# A minibinder against a Megamimivirinae ankyrin repeat protein

The surface this binder covers on its target, an ankyrin repeat protein from Megamimivirinae, is mostly helical, with aromatic and aliphatic side chains lying among charged ones and a stretch of loop at one edge. The binder has 70 residues in three helices. Every structure and binding outcome here is computed rather than measured.

Target sequence: MDWENLDLNLCNVDFSDSNLIRELNLEPYPDLSTINSDQEKYDTIENFFTETINKVKSLDNERDIIFSKLHACEMDSHIYQDLKIDYIKTFYKLAILEHQREQAFEYLKNNKTN

Starting binder: DDEEEEFEELLEEVAELIEELEKSGDPRVRRLAAAVREQMEDIKSGKLGRRNVRRLLRLANYVKEFAESD

Each step makes substitutions in the parent sequence, the best design up to that point.

## Helices 2 and 3 and their approach loops

The binder carrying R55A/A67L underperforms the parent sequence in predicted binding. Helix 3 loses a positive charge and gains a larger hydrophobic side chain, but neither design settles reliably on the target, so contacts cannot explain the result.

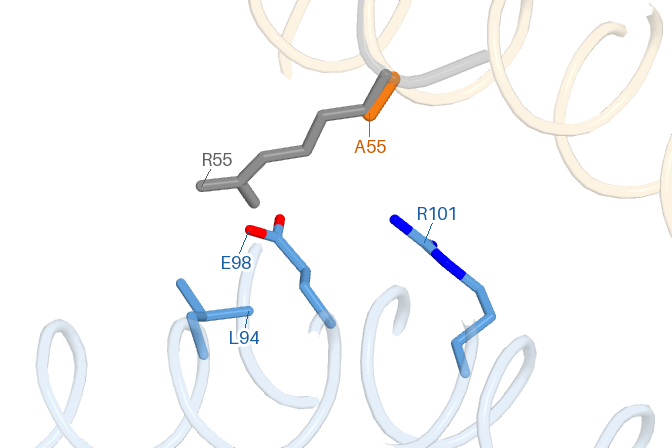
R55A near target Leu94, Glu98 and Arg101, with the old side chain gray, the new one orange and target residues blue. Each close-up shows one of several predicted models, with close polar atoms joined by dashes; some don't hold up in repeat predictions, and the text doesn't count them.

The binder with L32I/L59F should bind less avidly than the parent sequence, by prediction. These substitutions in helices 2 and 3 preserve hydrophobicity but change shape. The placement stays uncertain, and their effects cannot be separated.

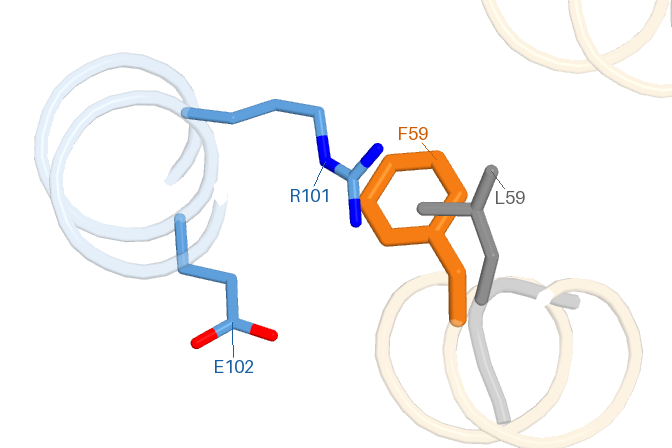
L59F near target Arg101 and Glu102, with the old binder laid onto the new pose.

The way I see it, R28H is a predicted loss for binding. A long cation in helix 2 becomes a shorter, mostly neutral ring, with no dependable contacts to compare.

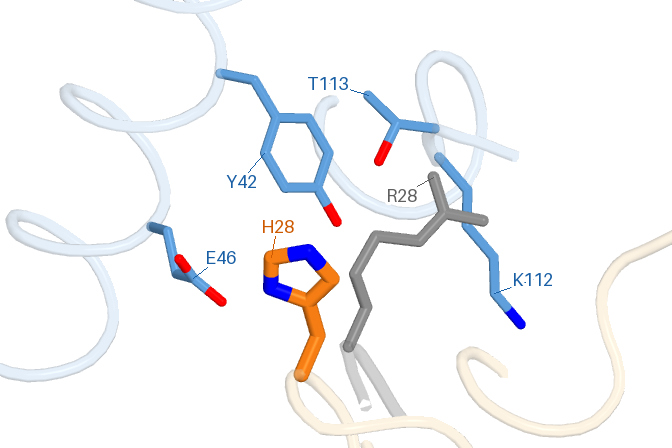
R28H near target Tyr42, Glu46, Lys112 and Thr113.

The binder with D26N underperforms the parent sequence in the model. The loop before helix 2 loses a negative charge, but the docking is too uncertain to say why that matters.

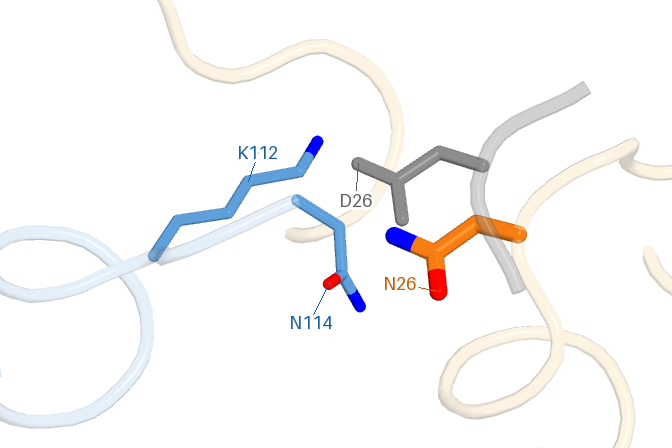
D26N near target Lys112 and Asn114.

Modeling suggests that, upon L32A/E65G, the binder loses affinity. Alanine removes hydrophobic bulk from helix 2 and glycine may loosen helix 3, though without a trustworthy complex both explanations are guesses.

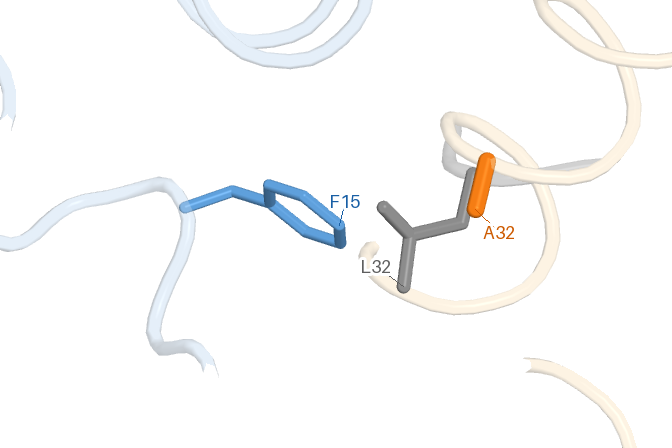
L32A near target Phe15, with the old binder superimposed on the new pose.

With G49N, the binder may well bind far more avidly, the prediction says. It now takes a definite position on the target, yet Asn49, in the loop between helices 2 and 3, makes no consistent contact there. I suspect an indirect effect, with a less flexible loop helping to align the helices. G49N enters the parent sequence.

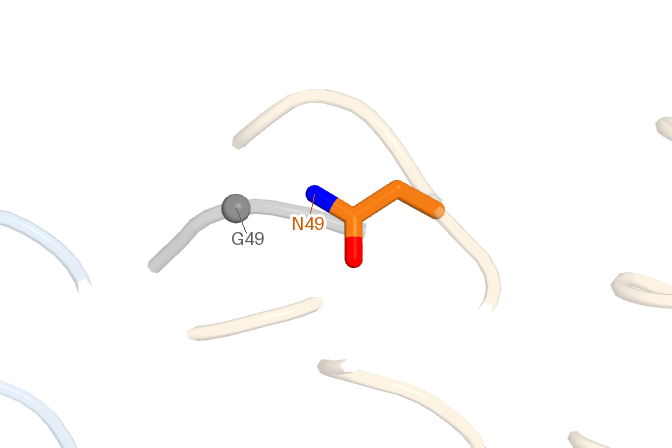
G49N, with the old binder laid onto the new pose and no target residue near enough to draw.

## Along the face of helix 2

On this new background, the binder carrying R28H falls far below the parent sequence in predicted binding. Arg28 lies against target Tyr42 and Lys112 and hydrogen-bonds to the Lys112 backbone. Histidine keeps Tyr42 and gains packing and a hydrogen bond with target Glu46, but lets go of Lys112. It seems too short to tie the target's helix and loop together.

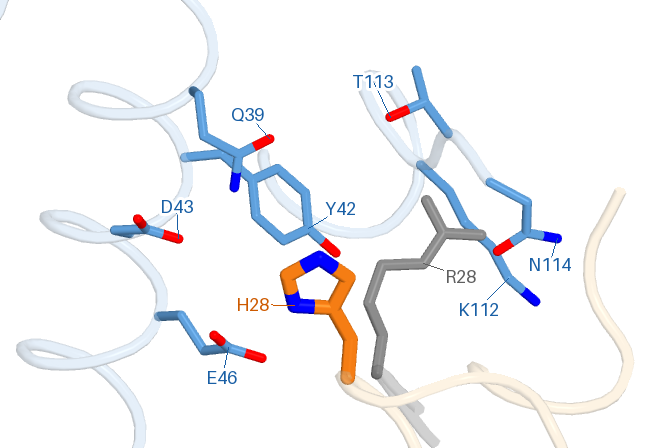
R28H among target residues including Tyr42, Glu46 and Lys112.

The binder with R31H is expected to bind far less avidly than the parent sequence. Arg31 forms a salt bridge with target Glu46. Histidine still touches that glutamate and hydrogen-bonds to it, so the missing ingredient is probably the positive charge.

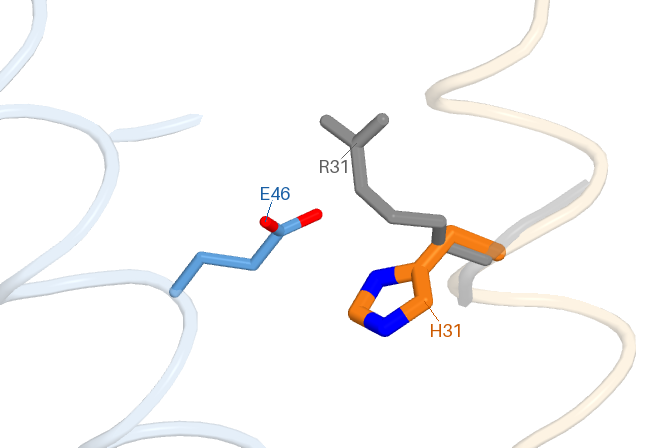
R31H beside target Glu46.

I read Q39I as a large loss for predicted binding. The binder's Gln39 rests against target Ile53, and with isoleucine the complex is no longer placed reliably. A hydrophobic neighbor might seem to suit Ile53, but isoleucine is shorter and branches close to the backbone, which may fit this site poorly.

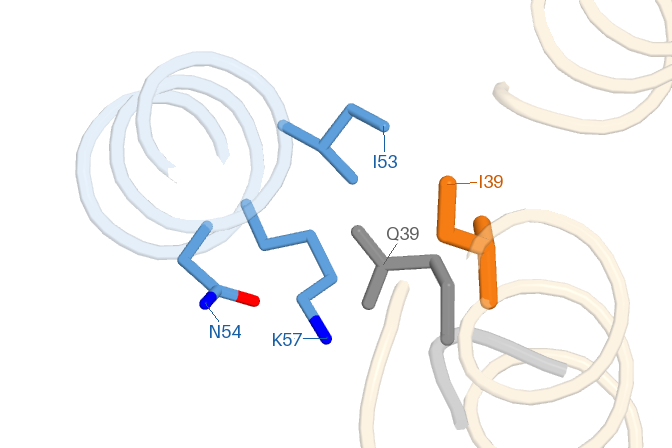
Q39I near target Ile53, Asn54 and Lys57.

## Helix 3 and the tail

The binder with Y62M/S69A outbinds the parent sequence in the model. Tyr62 in helix 3 sits against target Phe49, Arg101 and Phe105 and hydrogen-bonds to Arg101 and Glu102. Methionine gives up those bonds and nestles against Phe49, Glu102 and Phe105. Nearby, binder Arg58 gains a salt bridge with Glu102, and binder Leu59 meets Arg101.

In the binder's tail, Ala69 loses serine's side-chain hydrogen bond to target Lys112, but keeps the backbone bond to it and the contact with target Lys109. Flexible methionine may suit the aromatic patch while freeing Glu102 to pair with Arg58, although neither substitution is tested alone. Both join G49N in the parent sequence.

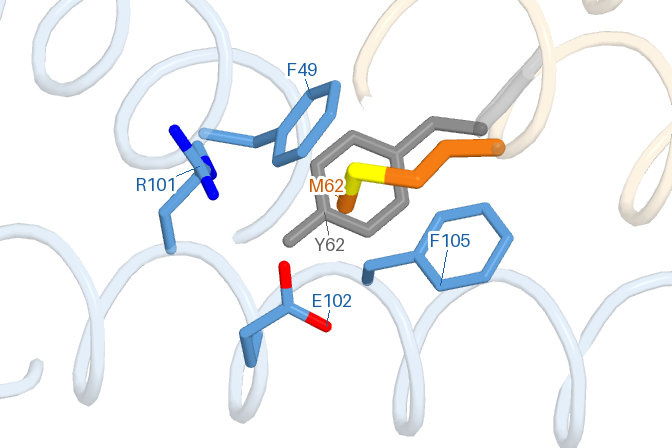
Y62M with target Phe49, Arg101, Glu102 and Phe105.

## The two ends of the interface

Modeling suggests that, upon D2S/R28H, the binder loses much of its affinity. Position 2, in helix 1, has no lasting target contact with either side chain. His28 keeps target Tyr42 and hydrogen-bonds to Thr113, but again loses arginine's hold on Lys112. Given its earlier showing alone, R28H is the likelier cause.

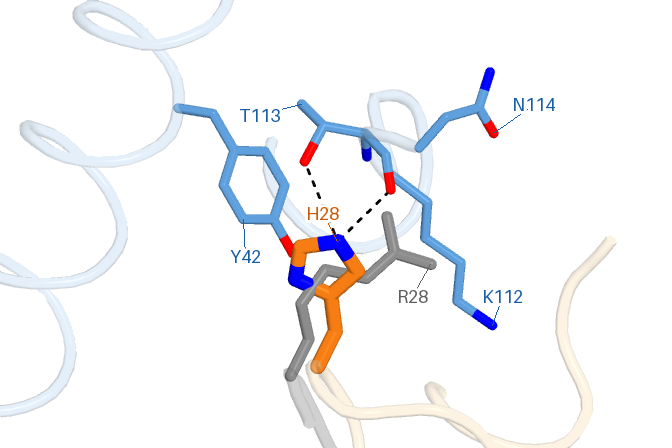
R28H near target Tyr42, Lys112, Thr113 and Asn114.

With N49V, the modeled binder may well bind far less avidly. Where asparagine has no regular partner, valine grazes target Asn61 and Asp64. Contacts shift elsewhere: binder Leu48 replaces Arg55 against target Lys57, binder Asn52 hydrogen-bonds to target Asp60, and binder Arg58 loses its salt bridge to target Glu102. Asparagine perhaps restrains the loop more than glycine while allowing a turn that branched valine resists.

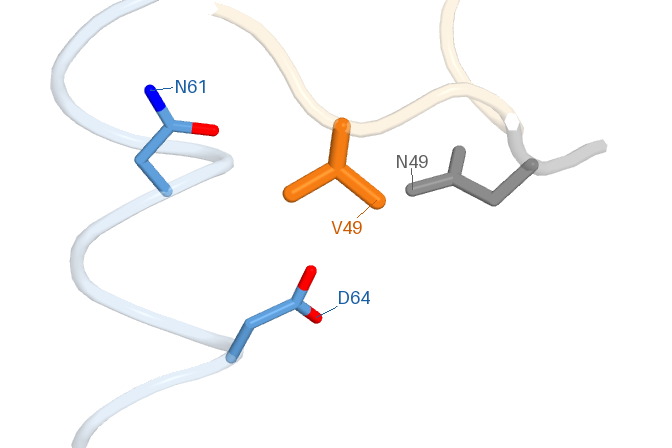
N49V near target Asn61 and Asp64, with the old binder overlaid on the new pose.

## Helix 2 opposite target Ile53 and Tyr42

The binder carrying Q39F roughly matches the parent sequence in predicted binding. In the parent, Gln39 now touches target Ile53 and Lys57 and hydrogen-bonds to Asn54. Phenylalanine retains the packing without the bond, and binder Ala35 comes against target Thr50. The hydrogen bond therefore looks replaceable, but the parent keeps glutamine.

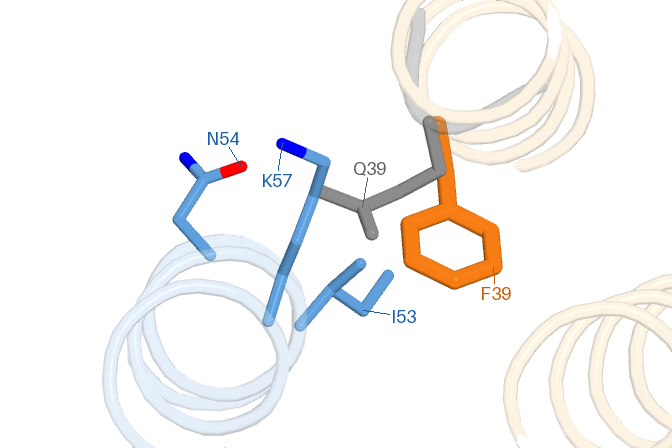
Q39F with target Ile53, Asn54 and Lys57.

The binder with R28H alone should bind less avidly than this parent sequence, according to the model. Histidine holds only target Tyr42, losing both the packing and the backbone hydrogen bond at Lys112, which again suggests insufficient reach.

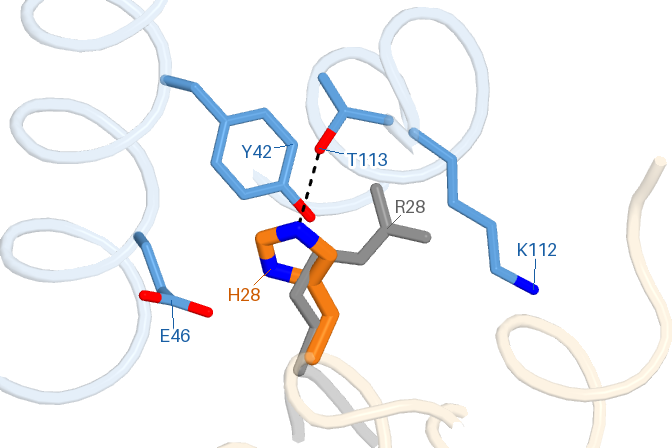
R28H with target Tyr42, Glu46, Lys112 and Thr113.

To my eye, Q39I on this background is a loss for computed binding. Isoleucine keeps target Ile53 but loses Asn54 and Lys57. Binder Asp42 and Arg55 also stop packing against Lys57, though Leu48 moves in. Since phenylalanine is tolerated without bonding to Asn54, failing to reach Lys57 from position 39 is the more plausible problem.

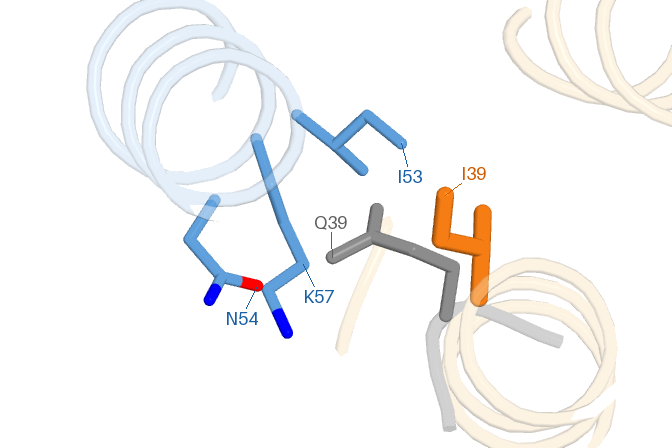
Q39I with target Ile53, Asn54 and Lys57.

## Around the target's Lys112 loop

The binder with R28A underperforms the parent sequence by a wide predicted margin. Alanine reaches neither target Tyr42 nor Lys112, and binder Gln39 loses its hydrogen bond to target Asn54. New contacts at the opposite end, from binder Lys47, Leu48 and Asn52, apparently cannot compensate.

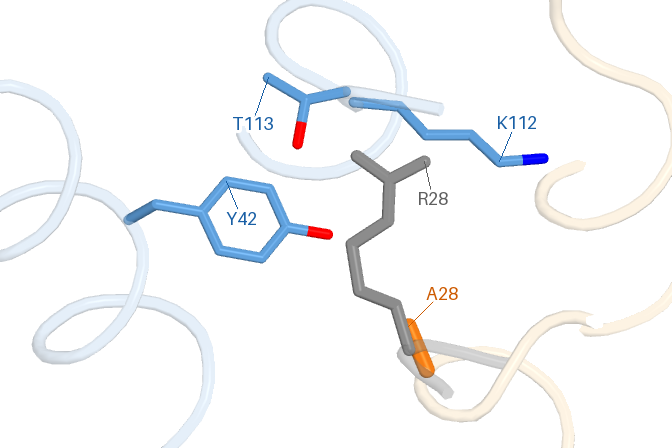
R28A near target Tyr42, Lys112 and Thr113.

Modeling suggests that, upon R28V/E68D, affinity drops sharply. In the parent, Glu68 in helix 3 only brushes target Lys112, whereas Arg28 grips it. The variant has no reliable placement. The other results at position 28 make me suspect valine, though E68D may contribute.

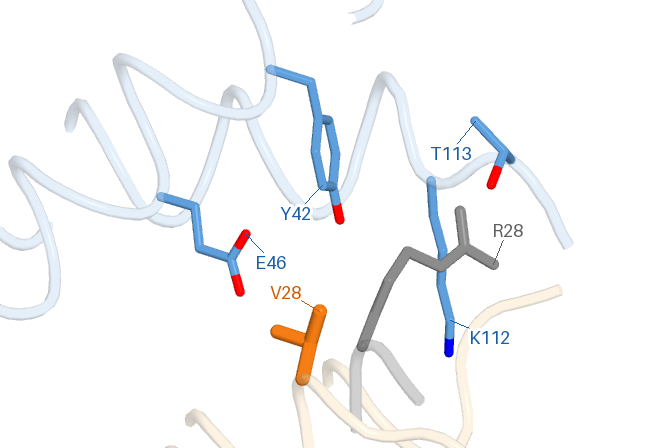
R28V near target Tyr42, Glu46, Lys112 and Thr113.

With D26T/A67S, the binder may well bind far less avidly, as computed. In the parent, loop residue Asp26 lightly touches target Lys112, and Ala67 in helix 3 hydrogen-bonds to it through its own backbone. The variant's docking is uncertain, so I can only suppose that one or both substitutions disturb the geometry around that lysine.

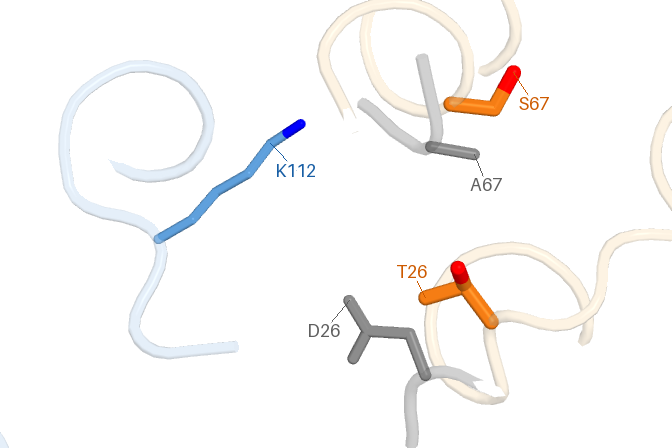
A67S and D26T around target Lys112.

## Helix 3 opposite target Arg101 and Glu102

The binder carrying R58K is about level with the parent sequence in predicted binding. Lysine, like arginine, forms a salt bridge with target Glu102 while lying close to the like charge of target Arg101. Either cation seems to serve, and the parent keeps Arg58.

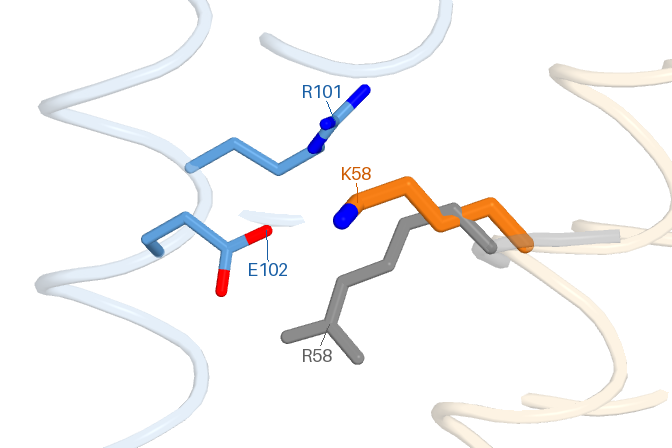
R58K beside target Arg101 and Glu102.

## The whole interface

The best design carries G49N/Y62M/S69A and is predicted to bind far better than the start, with a confidently modeled interface.

Final binder: DDEEEEFEELLEEVAELIEELEKSGDPRVRRLAAAVREQMEDIKSGKLNRRNVRRLLRLANMVKEFAEAD

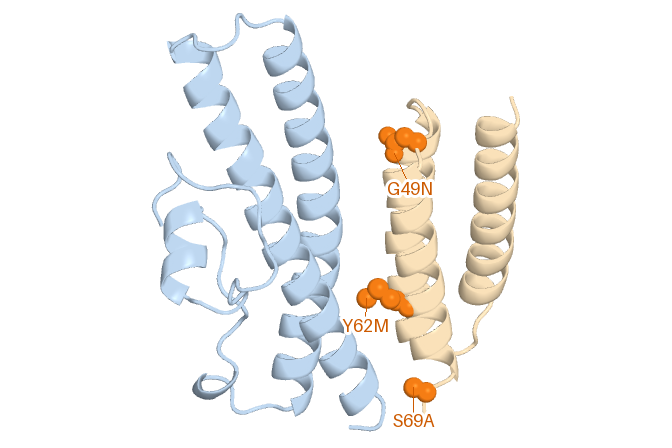
The final complex, with the target pale blue, the binder pale orange and side chains that differ from the start as orange spheres.

The predictions favor a hydrophobic center presented by binder helices 2 and 3. Leu32 and Met62 cover target Phe49, Leu59 meets target Ile53, and Met62 and Phe66 share target Phe105. Complementary charges surround it: binder Arg31 pairs with target Glu46, Asp42 with Lys57, Arg51 and Arg55 with Asp60, Arg58 with Glu102, and Glu65 with Lys109. Several of these roles rest on the modeled structure alone, without an isolating substitution.

The clearest predicted preferences are for arginine at binder position 28, spanning target Tyr42 and Lys112, and for arginine over histidine at 31. Position 39 takes a side chain that reaches target Lys57, either glutamine or phenylalanine, and position 58 accepts arginine or lysine. Methionine at 62 and alanine at 69 are favored as a pair, and asparagine at 49 matters greatly despite having no regular partner on the target. The models argue against shortening Arg28, putting isoleucine at 39 or valine at 49, and introducing D26T/A67S beside the target's Lys112 loop.